# Thioredoxin and a Nanobody: Notes on a Computed Interface

The target is thioredoxin, and the binder is a nanobody.

Target sequence: MGQVLELTENNFDTEVLQSPVPVLVDFWAPWCGPCRMIAPVIEQLAQENPTGVKIGKVNVDDNQRLAAKYRIMSIPTILIFKNGEIVDTFIGVQSKQRLQEAIDRAKSPSQ

Starting nanobody: QVQLVESGGGLVQAGGSLRLSCAASGRSFIVSNMGWFRQAPGKERESVAAIDFGDGDTHYADSVKGRFTISRDNSKNTVYLQMNSLKPEDTAVYYCAALARGYGGPNIYQIYWGQGTQVTVSS

Computed backbone of the complex, before any changes:
Amino acid sequence: MGQVLELTENNFDTEVLQSPVPVLVDFWAPWCGPCRMIAPVIEQLAQENPTGVKIGKVNVDDNQRLAAKYRIMSIPTILIFKNGEIVDTFIGVQSKQRLQEAIDRAKSPSQ
Amino acid sequence: QVQLVESGGGLVQAGGSLRLSCAASGRSFIVSNMGWFRQAPGKERESVAAIDFGDGDTHYADSVKGRFTISRDNSKNTVYLQMNSLKPEDTAVYYCAALARGYGGPNIYQIYWGQGTQVTVSS
Repeated sequence: MGQVLELTENNFDTEVLQSPVPVLVDFWAPWCGPCRMIAPVIEQLAQENPTGVKIGKVNVDDNQRLAAKYRIMSIPTILIFKNGEIVDTFIGVQSKQRLQEAIDRAKSPSQ
Repeated sequence: QVQLVESGGGLVQAGGSLRLSCAASGRSFIVSNMGWFRQAPGKERESVAAIDFGDGDTHYADSVKGRFTISRDNSKNTVYLQMNSLKPEDTAVYYCAALARGYGGPNIYQIYWGQGTQVTVSS
């Protein structure tokens, strides 16, 4: 499915930590101007990578315990999970190309 | 580092008004956004209103829309919350938040919180 998943404290374990494929997670907030700059990029990545990876977002205002667990002190912050572990971290506004390269690395079977 | 100092809280009768202010201070920083959050006893902190310091775009919680107005003064790195038609359910500690980065630094925006100011609305 080529849509951005809404991730919350209720579904994070299942959708991210137990995922059979890598998961790119965008930590954001509605009031965050820089987060709005990356939002279209995240939507495009989901549309362009319909299989082999999951793309999701966590609203830190609504998921304060989850944000604290991953020590999210800056937004936007993107974490890429593979096999329940963080394999890449991007802090700040990122280009589509850089995120796509990280997705491609995470999908690689030689990991 | 950025420090946030809130003022303007207090006790007010239902139907009354209060104006909160929050000034960001520090060395060599740029504010992207500022906003107000609140936490009532026994509840989680919730977003109330926020404003973008660049384009002035605003966000409001549904529960306060039409009653609260957020505004900014970029020259003072200050945000204001005009709270009208106050209700007892608006009683909470109100926290200022800012999203800011170092001047000339990377596009890494940290979230800063104030100490909070009590607003009590009695019936």

The structures and the outcomes below all come from computation; no binding was measured in a laboratory, so every verdict is a prediction.

## CDR3 against W31, C32, P34 and I75

Trial 1 made one substitution in the binder's CDR3, L99V, numbered sequentially along the chain like every residue here. It scored far below the baseline, which at this point was the starting design. Only variants that scored above the baseline were carried forward, so L99 stayed. In the baseline, L99 packed against the target's W31, C32, P34 and I75, a largely nonpolar group. V99 could not be placed with confidence. Valine is also nonpolar but smaller, so the likely problem was lost bulk.

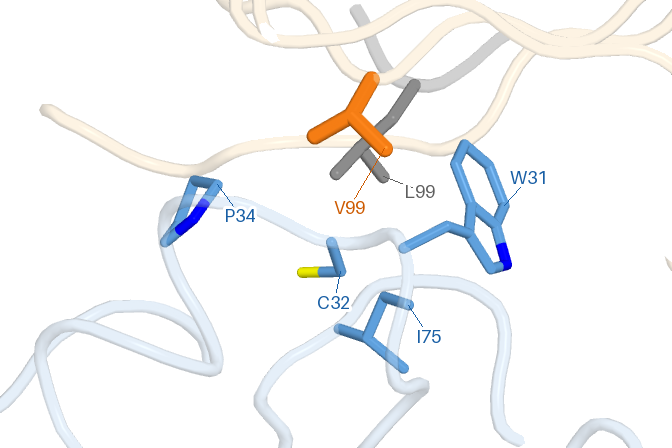
L99V in close-up, with the old side chain in gray, the new one in orange and the target's W31, C32, P34 and I75 in blue. Throughout, dashed lines are the polar contacts of just the one model drawn; some don't hold up in repeat predictions, and the text doesn't count them.

Trial 2 combined S32N in CDR1 with A97S and Y109D in CDR3. The variant was predicted to bind far more weakly, and the baseline stood. S32 had only brushed the target's P34, while A97 packed on W31. Y109 did more, packing on P34 and pairing backbone to backbone with I75. None of the three new residues had a dependable modelled position. A negative charge replacing an aromatic ring beside P34 may have hurt, but the trial cannot separate Y109D from its companions.

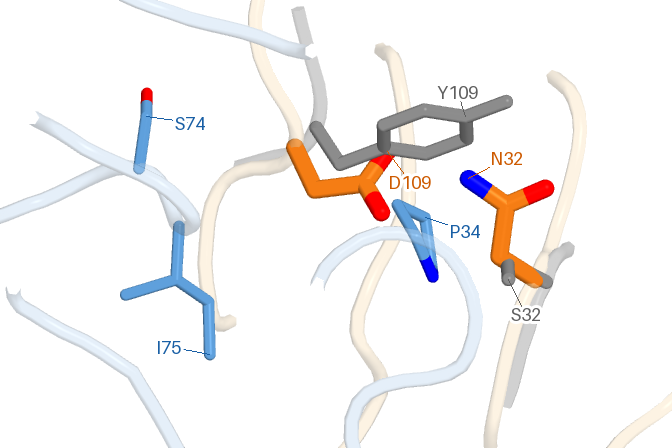
Y109D and S32N laid onto the earlier design's pose, with the target's P34, S74 and I75.

Trial 3 returned to the same CDR3 position with Y109T alone. It, too, was predicted to bind far worse than the baseline. This time the model gave a usable picture: T109 no longer packed on the target's P34 or paired with I75, and its backbone hydrogen-bonded to S74 instead. Nearby, the binder's L99 lost its contact with P34, while I111 gained one with M73. Threonine is smaller than tyrosine and has no ring, which probably left P34 poorly covered.

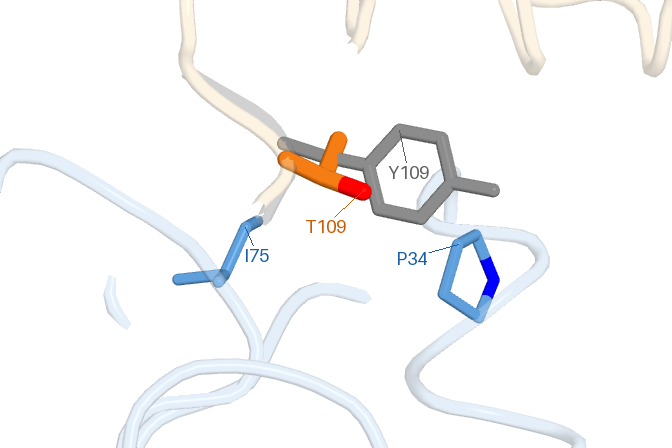
Y109T in close-up, with the target's P34 and I75.

## CDR2, and CDR3 at I91

Trial 4 joined A50P and D57G in CDR2 with I108E in CDR3. It scored below the baseline, a plain loss rather than a large one. P50 still packed on the target's W31, as A50 had, and E108 still touched I91, a strand residue. G57 lost the slight approach to R36 that D57 had made. Elsewhere, the binder's S32 gained packing on P34 and F37 lost its contact with D61. A charged glutamate is a poor partner for a greasy isoleucine, which may have contributed, but the three substitutions were never separated.

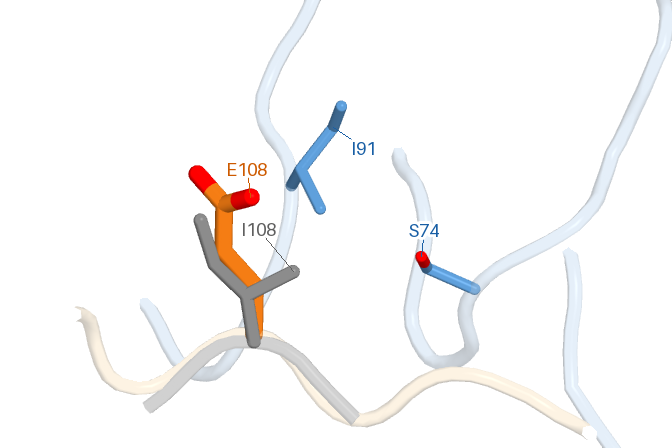
I108E in close-up, with the target's S74 and I91.

Trial 5 tested I108W by itself. It was predicted to bind far more weakly than the baseline, so I108 remained. Both the old isoleucine and the new tryptophan packed on the target's I91, so the listed contacts do not explain the fall. Tryptophan is nonpolar enough for such a neighbor but much larger than isoleucine, and its bulk may have been hard to accommodate.

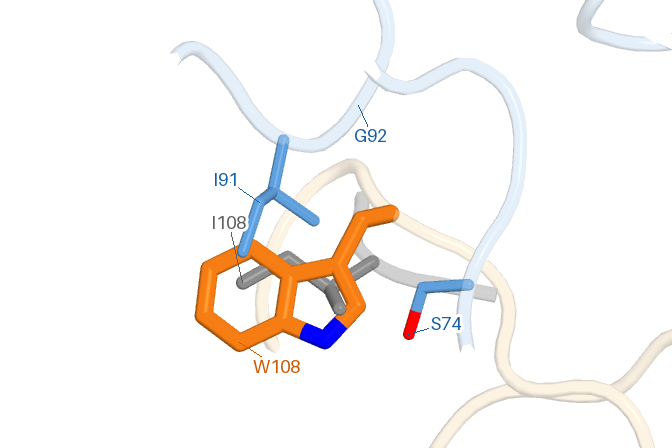
I108W in close-up, with the target's S74, I91 and G92.

## CDR3 around W31

Trial 6 put a ring at the central CDR3 position with L99Y. The variant scored far below the baseline. L99 had packed on the target's W31, C32, P34 and I75; Y99 had no reliable placement there. Tyrosine is larger than leucine and carries a polar hydroxyl, so either its size or its polarity could have been at fault. Together with L99V, the result suggests that a side chain can be too small or too large for this spot.

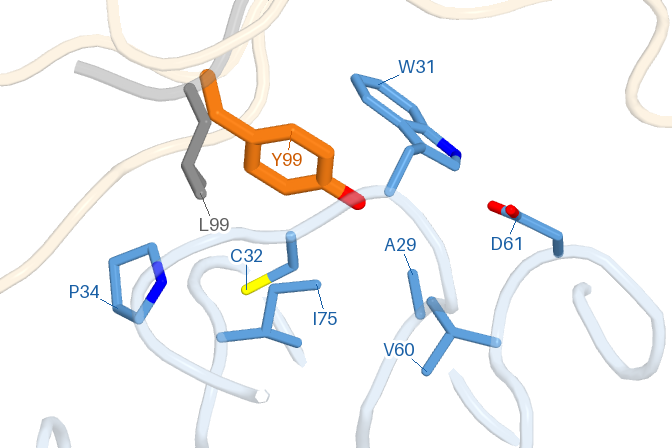
L99Y in close-up, with the target's A29, W31, C32, P34, V60, D61 and I75.

Trial 7 combined D55F in CDR2 with A97L and I111V in CDR3. It was predicted to bind much worse than the baseline. D55 had come only loosely near the target's R36. A97 packed on W31, and I111 packed on W31 and I75 while pairing backbone to backbone with M73. The model was unsure of all three replacements. A97L added bulk against W31 and I111V removed some, so a disturbed fit is plausible, though no single change can be blamed.

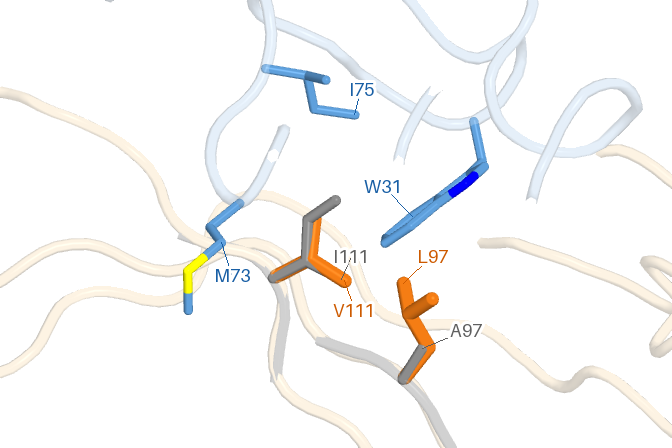
I111V and A97L laid onto the earlier design's pose, with the target's W31, M73 and I75.

Trial 8 brought together N33V in CDR1 with L99Y and I111F in CDR3. Once more the prediction was far weaker binding, and the baseline did not move. The side chain of N33 had hydrogen-bonded to the backbone of the target's W31 and G33 while packing on W31 and C32. Valine cannot make such hydrogen bonds through its side chain. L99Y had already failed heavily alone, so it probably accounts for much of this loss; what N33V and I111F added is unknown. None of the new side chains was confidently placed.

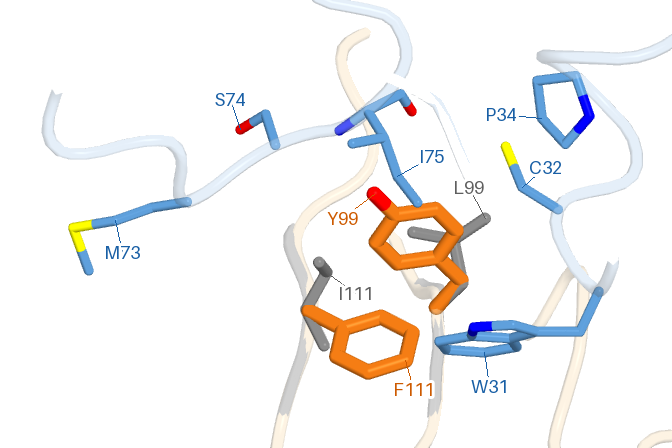
L99Y and I111F laid onto the earlier design's pose, with the target's W31, C32, P34, M73, S74 and I75.

Trial 9 changed a small CDR3 residue to a very large one, A98W. It scored far below the baseline. A98 had only skimmed the target's W31, and W98 had no trustworthy position. Replacing alanine with tryptophan adds a great deal of volume, and the likeliest reading is that the closely packed loop had no room for it.

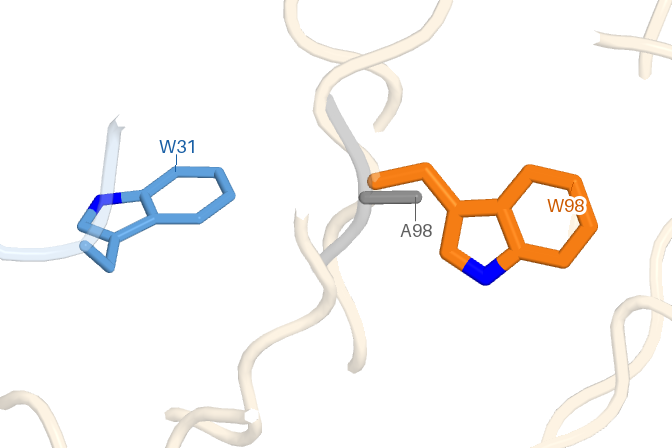
A98W in close-up, with the target's W31.

## CDR3 beside M73, S74 and I75

Trial 10 replaced a neutral CDR3 side chain with a positively charged one, Q110R. It scored above the baseline and became the new baseline, so R110 was carried forward. The contacts offer little explanation: Q110 had lain at the margin of the target's M73 and S74, and R110 did the same. The substitution stood alone, so the predicted gain belongs to it, but its cause is unclear.

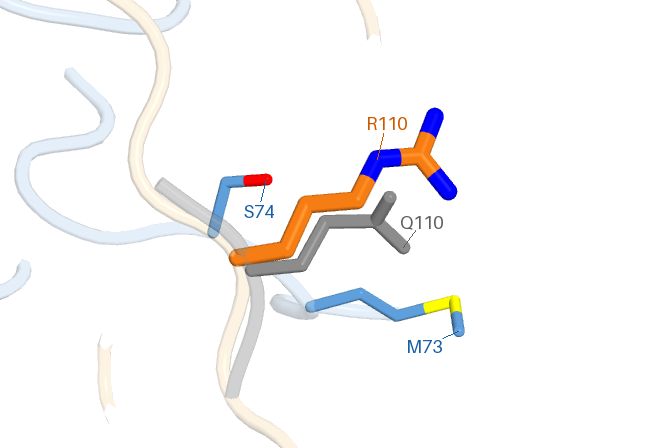
Q110R in close-up, with the target's M73 and S74.

Trial 11, now built on the design with R110, made the substitution Y109A. It was predicted to bind far worse than the baseline. Y109 had packed on the target's P34 and paired through its backbone with I75, whereas A109 was not modelled with confidence. Alanine removes almost the whole side chain. Y109T had also fared badly alone, so the large aromatic side chain itself appears to matter here.

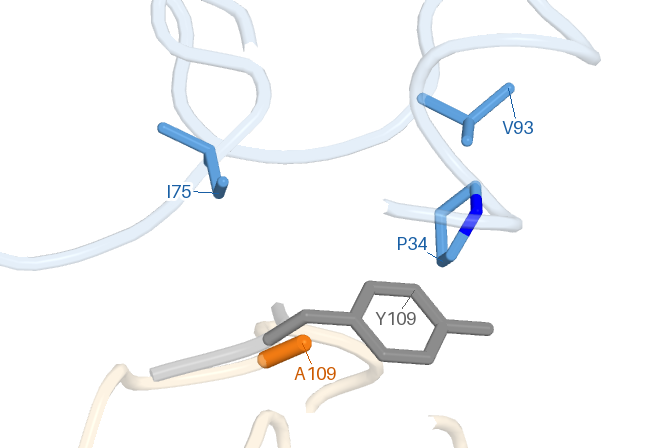
Y109A in close-up, with the target's P34, I75 and V93.

Trial 12 went back to the central CDR3 leucine with L99P. The result was again a prediction of far weaker binding. L99's packing against the target's W31, C32, P34 and I75 was replaced by an uncertain placement. Proline is smaller than leucine and stiffens the backbone, so it may have both filled the site poorly and disturbed the loop.

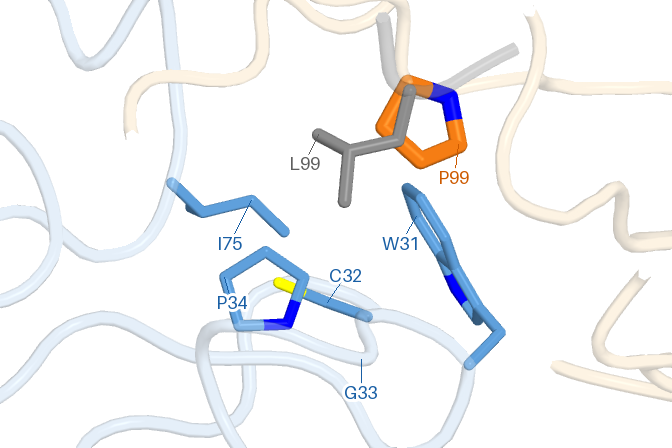
L99P in close-up, with the target's W31, C32, G33, P34 and I75.

## CDR1 facing G33

Trial 13 grouped S28G and N33D in CDR1 with G105Q in CDR3. The variant scored above the baseline, and all three substitutions were carried forward. Neither position 28 nor position 105 had a steady contact with the target, before or after. N33 had packed on W31 and C32, with side-chain hydrogen bonds to the backbone of W31 and G33. D33 kept the packing and the bond to G33 but not the one to W31. That shorter list does not explain an improvement, and the trial does not show which substitution produced it. It does suggest that a negatively charged side chain is acceptable at position 33.

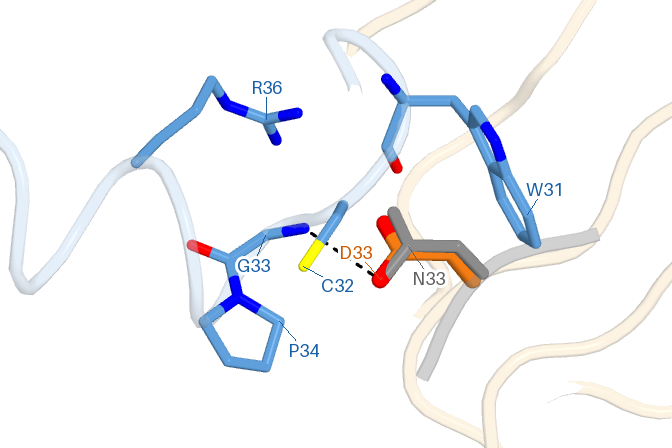
N33D in close-up, with the target's W31, C32, G33, P34 and R36.

Trial 14 applied L99A to this newer baseline. It was predicted to bind far more weakly, and L99 stayed. The leucine still packed on the target's W31, C32, P34 and I75, while the alanine had no secure placement. Alanine is nonpolar but small, so it probably left much of this surface uncovered, in keeping with the earlier loss from valine.

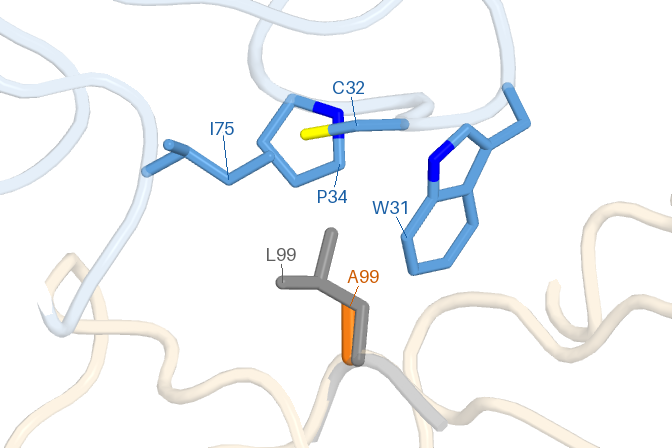
L99A in close-up, with the target's W31, C32, P34 and I75.

## CDR3 from W31 to V93

Trial 15 enlarged a small CDR3 side chain slightly, A97V. It scored level with the baseline, so A97 was kept. Both residues packed on the target's W31. Around them, the binder's H59 gained a contact with W31 and I111 lost one, an exchange that may have roughly balanced out. A modest nonpolar enlargement therefore looks tolerable here.

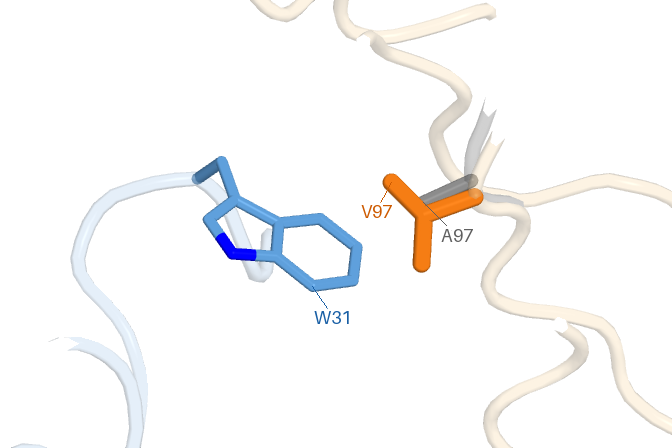
A97V in close-up, with the target's W31.

Trial 16 made the CDR3 substitution N107H. Its predicted binding was about the same as the baseline's, and N107 remained. N107 had paired with the target's V93 backbone to backbone, and its side chain had also hydrogen-bonded to V93's backbone. H107 kept only the first of these. The side-chain bond therefore seems to contribute little to the prediction.

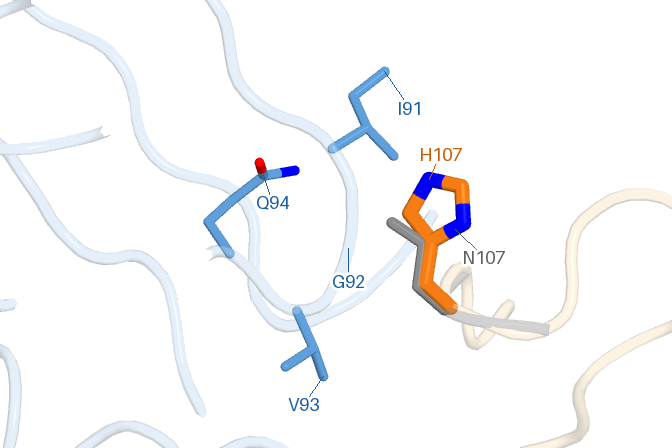
N107H in close-up, with the target's I91, G92, V93 and Q94.

Trial 17 exchanged one positively charged CDR3 side chain for another, R110K. There was no real difference from the baseline, which kept R110. Arginine and lysine both hovered near the target's M73 and S74 without a firm contact. Their shared positive charge may be why they were predicted to behave alike.

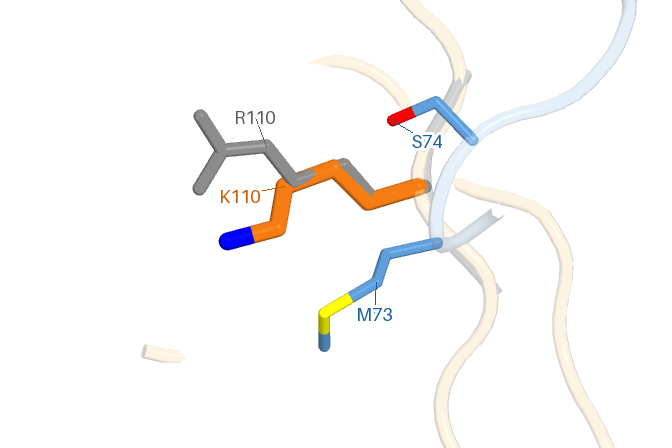
R110K in close-up, with the target's M73 and S74.

Trial 18 combined G28S in CDR1 with Q105T and R110Q in CDR3. It matched the baseline closely in predicted binding, and nothing was carried forward. Positions 28 and 105 again had no steady target contact, and Q110 was as loosely placed near M73 and S74 as R110. With D33 present, the arginine was evidently not essential to the prediction, although the accompanying changes could have masked a small effect.

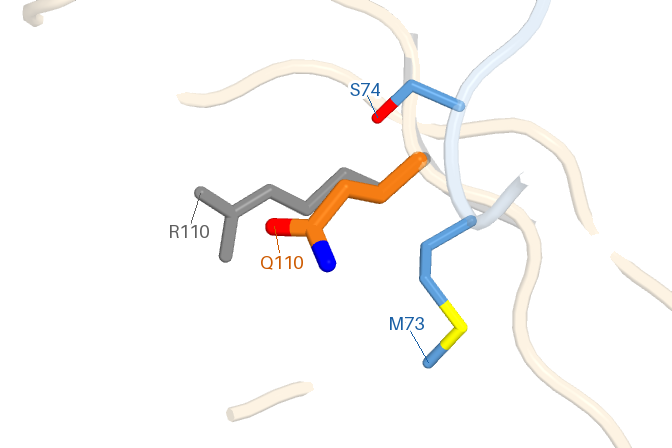
R110Q in close-up, with the target's M73 and S74.

## CDR1, CDR2 and CDR3 together

Trial 19 joined S32Y in CDR1, D52H in CDR2 and A97Y in CDR3. The variant scored far below the baseline. S32 had been only marginally near the target's P34, and A97 had packed on W31. D52 had formed a salt bridge with R36. Histidine lacks aspartate's negative charge, so losing that attraction is a reasonable suspect, but two bulky tyrosines arrived with it. None of the three was placed with confidence.

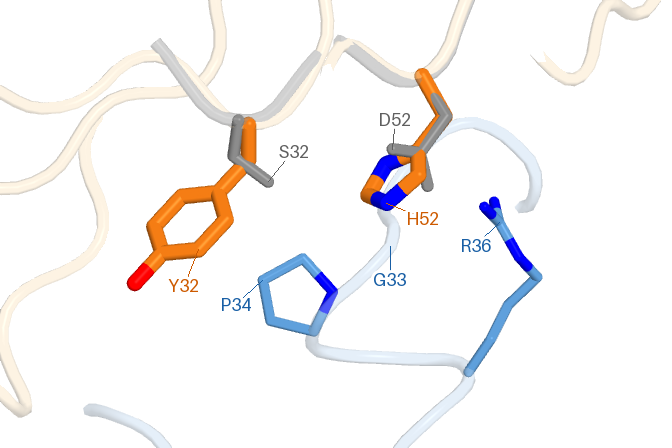
D52H and S32Y laid onto the earlier design's pose, with the target's G33, P34 and R36.

## The resulting interface

The best design overall was the one from trial 13, which carries S28G, N33D, G105Q and Q110R. It was predicted to bind better than the starting nanobody.

Final nanobody: QVQLVESGGGLVQAGGSLRLSCAASGRGFIVSDMGWFRQAPGKERESVAAIDFGDGDTHYADSVKGRFTISRDNSKNTVYLQMNSLKPEDTAVYYCAALARGYGQPNIYRIYWGQGTQVTVSS

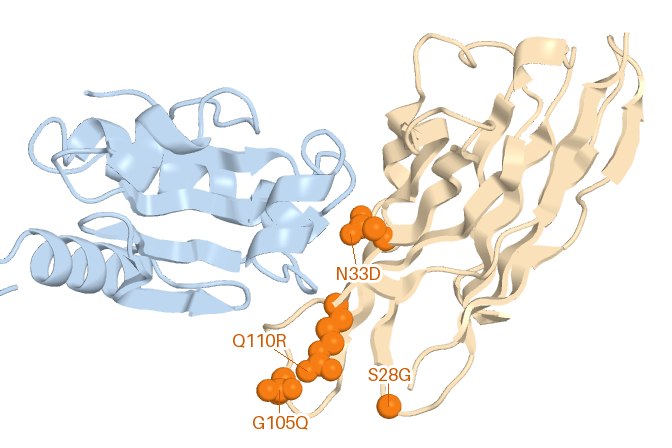
The whole final complex, with the target in pale blue, the binder in pale orange and the side chains that differ from the start as orange spheres.

## What thioredoxin wants from this binder

The predictions favor a CDR3 that covers W31, C32, P34 and I75 with well-fitted nonpolar bulk. C32 belongs to thioredoxin's well-known redox-active Cys-Gly-Pro-Cys motif. At binder position 99, leucine is the side chain to keep: valine, alanine, proline and tyrosine each failed heavily alone. At 109, tyrosine is favored beside P34, since threonine and alanine both brought large losses alone.

At 108, a medium-sized nonpolar residue suits I91. Tryptophan was strongly disfavored, while glutamate is suspect but was tested only in company. Small residues are the safer choice near W31: valine was tolerated at 97, but tryptophan at 98 was not. Isoleucine at 111 is worth keeping, though its replacements were never tested singly.

Around the edge, polar and charged groups have a place. Aspartate at 52 pairs with R36 and is best retained, with the caution that its loss was tested only alongside other changes. Either asparagine or aspartate at 33 can hydrogen-bond to G33's backbone, and aspartate appeared in the best design. Arginine at 110 helped when introduced alone, yet lysine did as well later, and so did glutamine in a combined change. Position 107 tolerated histidine, so its side chain looks less critical.

The main things to avoid are shrinking the side chains at 99 and 109, forcing large rings into 98, 99 or 108, and reading a retained contact as proof of good binding.